A tyrosine on a helix, flanked by a histidine and two glutamates, was the landmark of this site on a bacterial tetratricopeptide repeat protein. The binder was an antibody Fv.

Target sequence: MAKTLMEIEQILREEGTERAHQELKEFLEKEPENAEGWYLMGGILRREQQWGEAINALNRAKFLNPEGPAAHAIEYIYEILSFKHNDLMNP

Starting Fv: VH: EVQLVQSGAEVKKPGSSVKVSCKASGGSFLFHDISWVRQAPGQGLEWMGVIVPLIDFANYAQKFQGRVTITADESTSTAYMELSSLRSEDTAVYYCARLEYGKRRIPYLAYWGQGTLVTVSS VL: NFMLTQPHSVSESPGKTVTISCTRSSGSIEDYGAQWYQQRPGSAPTTVIYDNSKRFSGVPDRFSGSIDSSSNSASLTISGLKTEDEADYYCQSRENRRNYFVFGGGTKLTVL

Structure prediction before any mutation:
Amino acid sequence: MAKTLMEIEQILREEGTERAHQELKEFLEKEPENAEGWYLMGGILRREQQWGEAINALNRAKFLNPEGPAAHAIEYIYEILSFKHNDLMNP
Amino acid sequence: EVQLVQSGAEVKKPGSSVKVSCKASGGSFLFHDISWVRQAPGQGLEWMGVIVPLIDFANYAQKFQGRVTITADESTSTAYMELSSLRSEDTAVYYCARLEYGKRRIPYLAYWGQGTLVTVSS
Amino acid sequence: NFMLTQPHSVSESPGKTVTISCTRSSGSIEDYGAQWYQQRPGSAPTTVIYDNSKRFSGVPDRFSGSIDSSSNSASLTISGLKTEDEADYYCQSRENRRNYFVFGGGTKLTVL
């Protein structure tokens, strides 16, 4: 049986990102239009420092639920990335 | 039902620190951002910062940068605000609030905690 | 940086209509969004209006929000005033770059 998002959150806390990522992929294969699932995927990918893929997952969450937090999270990720690049390489 | 329950009132001396807690219920803690707002006696509301638990990111108002730390504990569904180097003008009621967004993706402070009075006196 | 300016106080009789203004000093208040919060004495704020004109859940339809683009201002209008509407009202808007929230100074509504 596929795990629920609550169970996947628990796995993330107790076992780390690798197992939670695998379980969430299986969840999203069965529920590809679940905005909260894509939001959690964005968080896992960010923890794995896969910034581009995290933004892609959050953009899917934003499309599926425009009234959710995903757009705000994307703005913060871009602010982080812009600050790092401005300090070193990118104005 | 969304609820934000804050820790009790505190009396502090100048130069010390205070850490206020905000326990959230009514949904997954990771899916909701928490802001902190304070209100000095007889004064208006002043935004202090936000924690984004999903990406483990906090952002602070410029006035508080360097003195405030906002954190989140997923295991207890609790956000924390710690303010250091306290002065008498930091005497205020401190509120936590849960953010929500509308169709235009503009954040607003949807649900508020009951407030925590912090008194700084010698 | 920007400021939100509200009148310090307004008053009106029960059953009447009051309007509280909130003027943003720079940047489009319509585009950044205006929110309104109510605070009764001794209580935490509660949400009334978000995104210019949308009523928060449970807020009566006698509360309404609007924008005047020409003056770059938001308004909270309360019709059919009741004595329980006596409270402080704060407008709020945001700064785009860092999502900073800025509040107006607050308006004390007295219902005589």

All structures and binding outcomes here were predicted in silico, not measured. Binder residues carry HC or LC for the heavy or light chain, numbered sequentially along each, and residues without a chain label belong to the target.

At the start, that tyrosine, Y76, lay against CDR-H2 and CDR-L3. CDR-H2 also reached R46 and R47, CDR-H1 covered E9, E36, Y39 and L40, and CDR-H3 ran alongside P66 to H72.

## Trial 1: HC R105G

The predicted interaction between the target and the HC R105G variant benefited greatly. The CDR-H3 arginine had rested against K62, P66 and A71, whereas glycine made a backbone hydrogen bond to H72. Losing the side chain probably let the loop settle closer. HC F31 also picked up E9, and this design became the baseline.

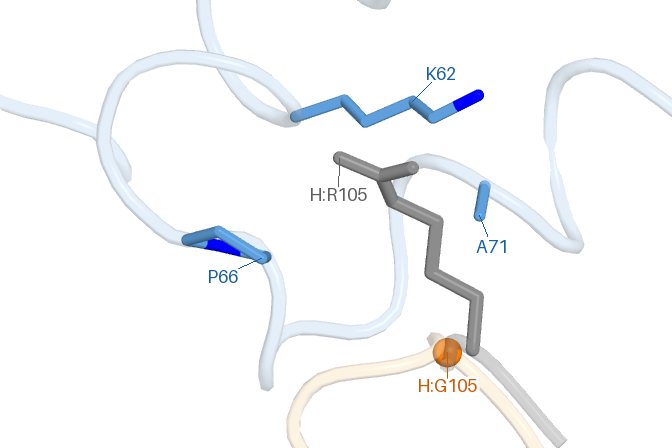
HC R105G near K62, P66 and A71, with the old side chain in gray, the new residue in orange and target residues in blue. Throughout, dashed lines are the polar contacts of just the one model drawn; some don't hold up in repeat predictions, and the text doesn't count them.

## Trial 2: HC L30D and LC R98S/Y100W

With HC L30D and LC R98S/Y100W swapped in, the Fv ended up a far weaker predicted binder. HC L30 had grazed E9, L12 and their neighbours, LC R98 had brushed E79, and LC Y100 had no consistent partner. The variant could not be placed reliably. Aspartate near E9 may have been repelled, but no substitution was tested alone.

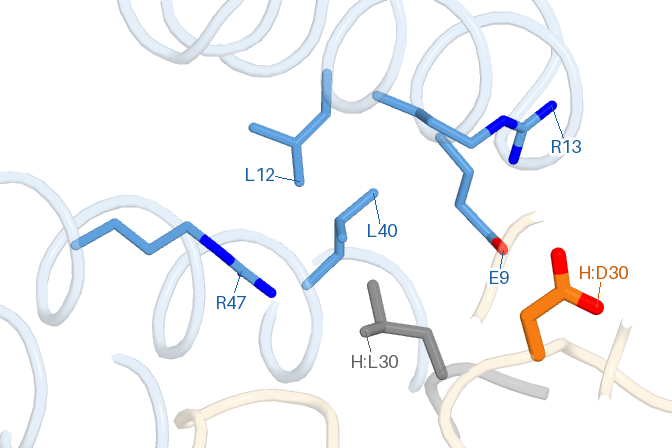
HC L30D overlaid on the baseline pose, near E9, L12, R13, L40 and R47.

## Trial 3: HC V52D

In the computational screen, HC V52D was predicted to weaken binding sharply. This CDR-H2 valine had sat against Y76, and the aspartate variant gave no dependable pose. Burying a charge against an aromatic ring was the likely cost.

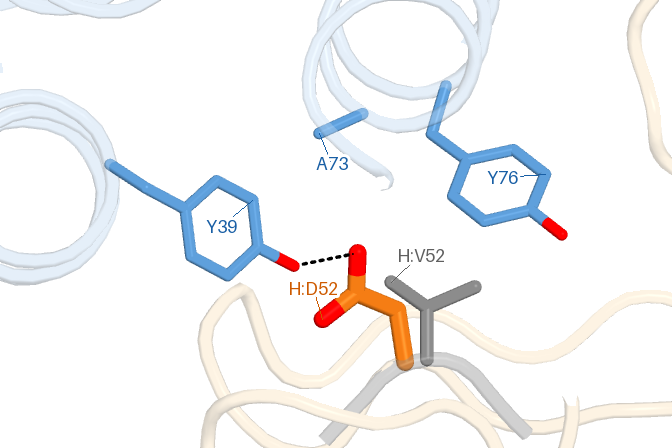
HC V52D beside Y39, A73 and Y76.

## Trial 4: HC L54E

The modelled interaction with the HC L54E variant suffered badly. Leucine had contacted Y39 and G43 while its backbone hydrogen-bonded to R47. With glutamate the binding mode became uncertain, suggesting that this patch needed a nonpolar partner.

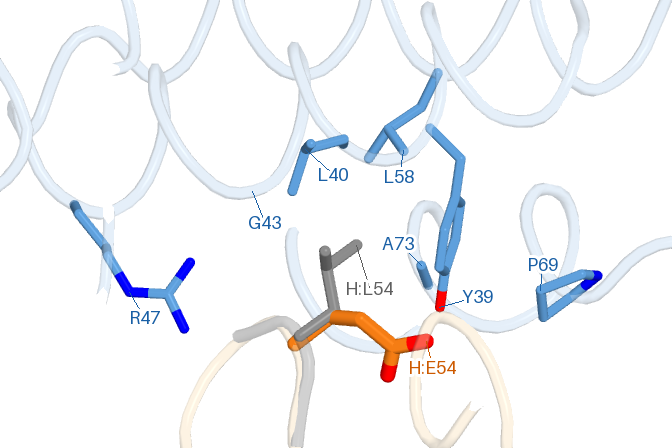
HC L54E overlaid on the baseline pose, near Y39, L40, G43 and R47.

## Trial 5: HC L54V

Swapping in HC L54V gave a stronger predicted binder and a new baseline. Valine kept the Y39 contact and the backbone bond to R47 but let go of G43, while HC V50 gained contact with Y76. The shorter side chain may have eased the fit of CDR-H2 in this background, though the contacts did not clearly explain the gain.

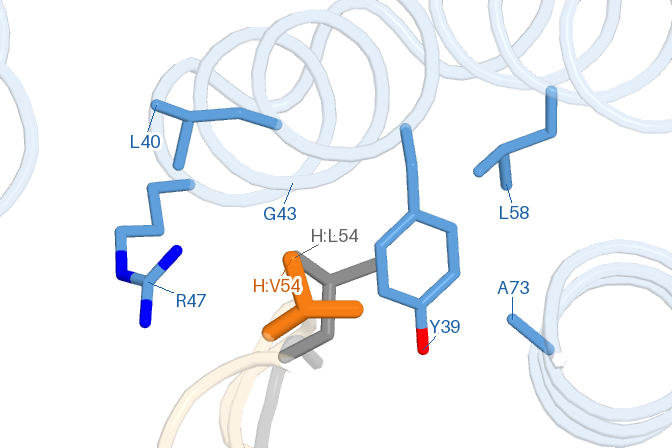
HC L54V among Y39, L40, G43 and R47.

## Trial 6: HC D56E and LC R94Y/R97V

HC D56E with LC R94Y/R97V was predicted to strengthen binding. HC D56 had only skimmed R46 and R47, but the longer glutamate lay against R47 and formed a salt bridge. In CDR-L3, LC R94Y traded a salt bridge with E75 for packing and a hydrogen bond at H72. LC V97 met E75, Y76 and E79, where arginine had made no lasting contact.

HC D33 lost its hydrogen bond to H72, and HC K103 left E67. All three substitutions were carried forward, their individual shares unknown.

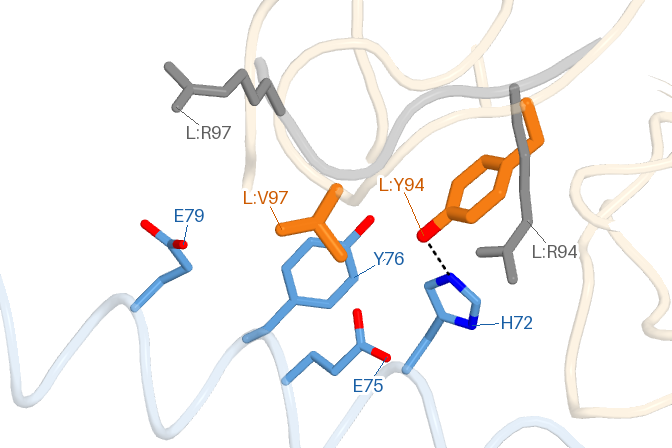
LC R94Y/R97V near H72, E75, Y76 and E79, with the previous binder overlaid on the new pose.

## Trial 7: HC E100G

The computed interaction with the HC E100G variant was essentially unaffected. Neither residue at this CDR-H3 position engaged the target consistently. LC D51 came near the similarly charged E67 without evident cost, and the baseline stayed.

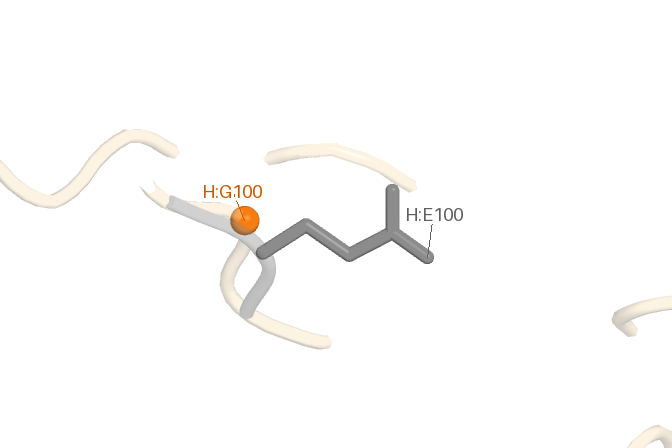
HC E100G, with no target residue close enough to draw.

## Trial 8: HC F31Y

With HC F31Y swapped in, the Fv was expected to bind much like the baseline. Tyrosine kept E36 and Y39 and exchanged L40 for P69. The ring seemed to matter more than the added hydroxyl, and phenylalanine was retained.

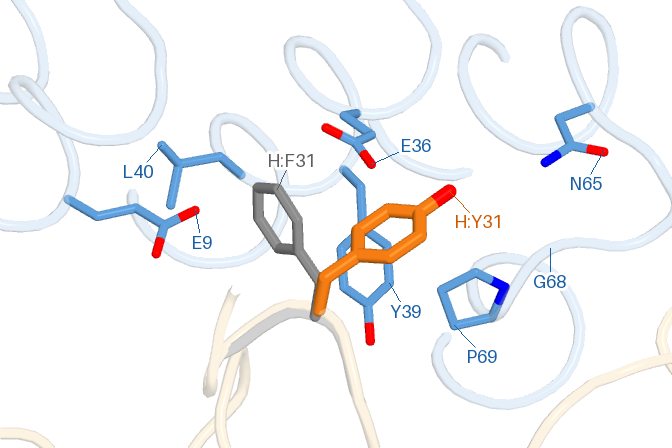
HC F31Y near E36, Y39, L40 and P69.

## Trial 9: HC F31K/G102K

In the screen, HC F31K/G102K was predicted to weaken binding substantially. HC K31 still touched E36 and Y39 and added a salt bridge to E36, but lost L40. HC K102, like the glycine, only brushed P66 and E67, and HC I55 gained Y76. An ion pair may have been a poor replacement for aromatic packing, although the second lysine could also have contributed.

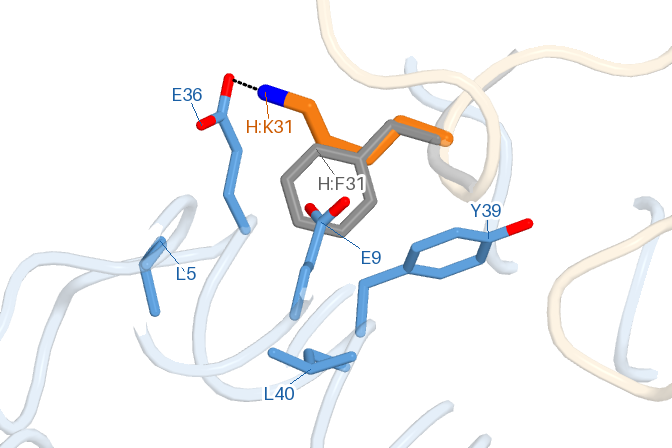
HC F31K near L5, E9, E36, Y39 and L40.

## Trial 10: LC V97Y/Y100P

The predicted interaction with the LC V97Y/Y100P variant benefited, and both substitutions joined the baseline. LC Y97 kept valine's partners, extended to H72, and made a hydrogen bond to E79 and a backbone one to Y76. LC P100 gave up the old tyrosine's contacts with H72 and Y76, while HC V54 reached L40. The new ring plausibly covered this helix better, but proline may also have helped shape the loop.

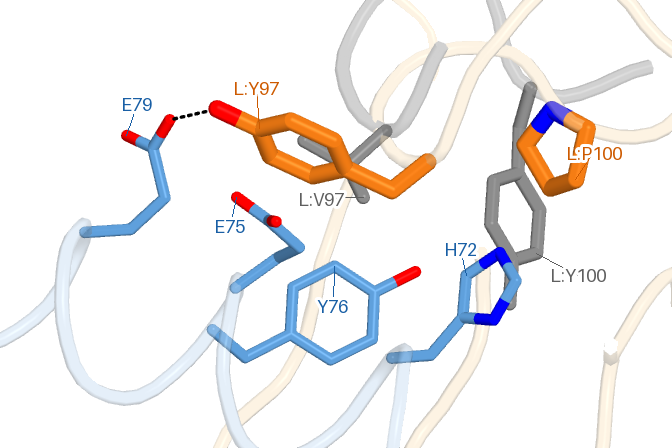
LC V97Y/Y100P beside H72, E75, Y76 and E79.

## Trial 11: HC P107R

Swapping in HC P107R left a much weaker predicted binder. Arginine preserved proline's packing against H72 and added hydrogen bonds to H72 and Y76 and a salt bridge to E75. However, the hydrogen bonds from HC N59 to Y76 and LC Y94 to H72 disappeared, and HC V54 lost L40. The long side chain probably displaced useful neighbours, and CDR-H3 may have missed proline's rigidity.

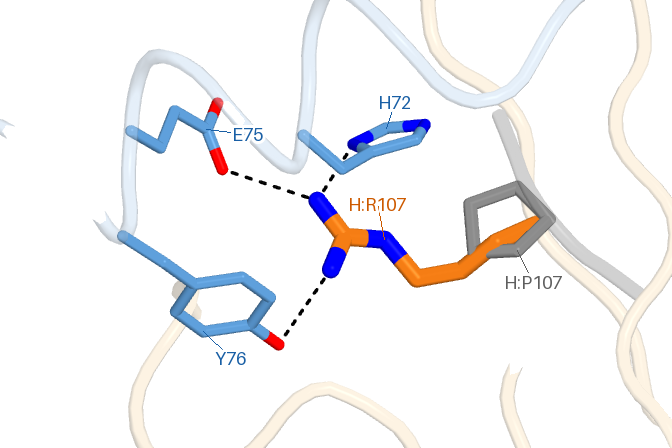
HC P107R beside H72, E75 and Y76.

## Trial 12: HC G102H

HC G102H was predicted to leave binding about unchanged. Histidine stayed at the fringe of P66 and E67, as glycine had. The backbone bond from HC G105 to H72 was lost, so that bond alone seemed dispensable here. The baseline kept its glycine.

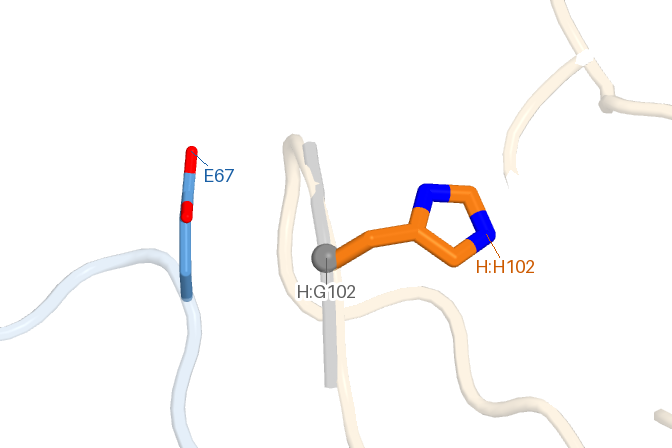
HC G102H near E67.

## Trial 13: HC V54L

The modelled interaction with the HC V54L variant was largely unaffected, and valine stayed. Leucine regained G43 while keeping Y39, L40 and the backbone bond to R47. Valine's advantage in trial 5 therefore appeared to depend on the surrounding sequence.

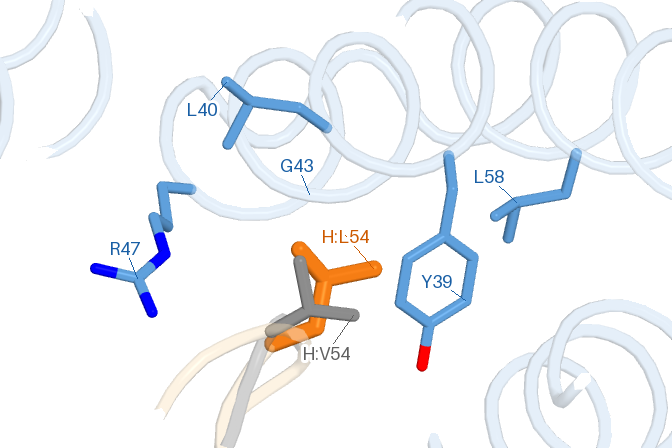
HC V54L among Y39, L40, G43 and R47.

## Trial 14: HC S28P/I55A and LC Y97M

With HC S28P/I55A and LC Y97M swapped in, predicted binding ended up far weaker. HC P28 touched E9 without serine's hydrogen bond. HC A55 kept the backbone bond to R46 but lost isoleucine's packing against R46, A73 and I77. LC M97 held E75 and Y76 but dropped H72 and E79.

Other contacts shifted too, including a new salt bridge from HC E56 to R46. Lost packing was a plausible cause, though it could not be pinned on one position.

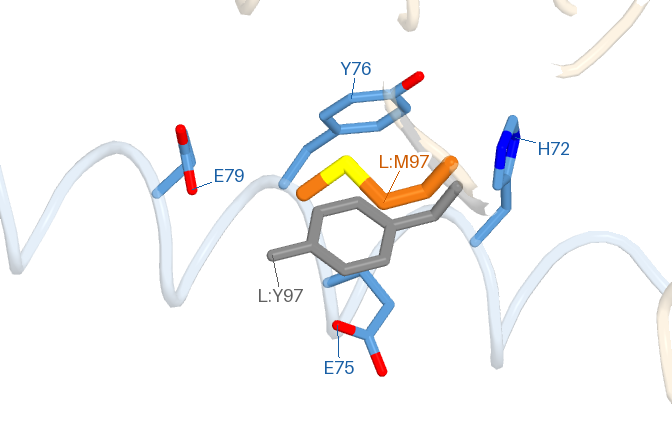
LC Y97M beside H72, E75, Y76 and E79.

## Trial 15: HC P53Y/F57L

In the screen, HC P53Y/F57L was predicted to weaken binding severely. HC Y53 retained proline's backbone bond to R47 and hydrogen-bonded to E9, which lost its bond to HC S28. HC L57 kept I80 but exchanged Y76 for R46, and HC N59 lost its bond to Y76. Either a looser hold on Y76 or a reshaped CDR-H2 could have outweighed the packing gained nearby.

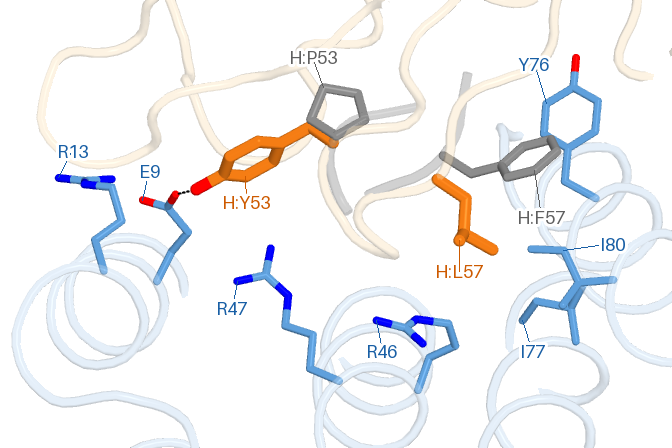
HC P53Y/F57L near E9, R46, R47, Y76 and I80.

## Trial 16: HC R104L

The computed interaction with the HC R104L variant was practically unaffected. Both side chains merely grazed P66, suggesting a peripheral position. HC L30 gained a backbone bond to E9, but the substitution was not kept.

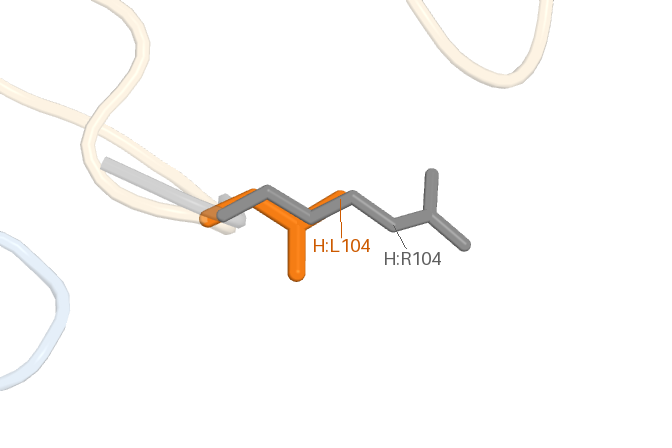
HC R104L, with no target residue within drawing range.

## The resulting design

The best design overall came from trial 10 and was predicted to bind far better than the start. It carried HC L54V/D56E/R105G and LC R94Y/R97Y/Y100P.

Final Fv: VH: EVQLVQSGAEVKKPGSSVKVSCKASGGSFLFHDISWVRQAPGQGLEWMGVIVPVIEFANYAQKFQGRVTITADESTSTAYMELSSLRSEDTAVYYCARLEYGKRGIPYLAYWGQGTLVTVSS VL: NFMLTQPHSVSESPGKTVTISCTRSSGSIEDYGAQWYQQRPGSAPTTVIYDNSKRFSGVPDRFSGSIDSSSNSASLTISGLKTEDEADYYCQSYENYRNPFVFGGGTKLTVL

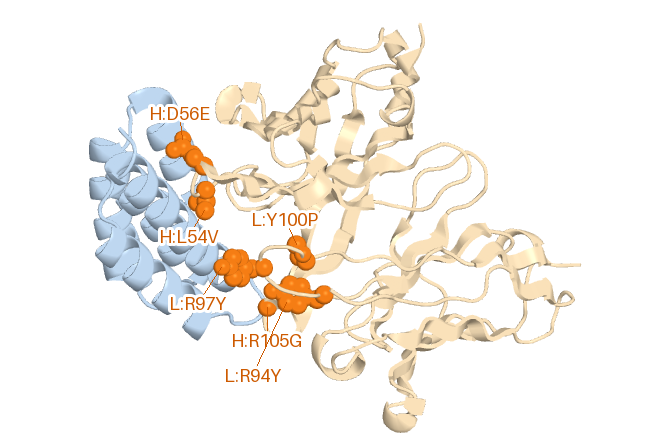
The final complex, with the target in pale blue, the binder in pale orange and side chains that differ from the start as orange spheres.

The predictions favored a largely nonpolar CDR-H2: HC V52 and HC F57 against Y76, valine or leucine at HC 54 against Y39, and HC I55 against A73 and I77. Beside these, they favored an aromatic ring at HC 31 and, as part of a combined change, glutamate at HC 56 to reach R47.

Along H72 to E79, the preferred arrangement was glycine at HC 105, proline at HC 107, and tyrosines at LC 94 and LC 97 that both packed and hydrogen-bonded, although neither tyrosine was tested alone. HC 100, 102 and 104 each tolerated the single substitution tried.

The predictions argued against acids at HC 52 or 54 and arginine at HC 107. Less directly, they also argued against lysine at HC 31 and smaller side chains at HC 55 or 57. New salt bridges did not rescue the variants that disturbed this core of packing and hydrogen bonds.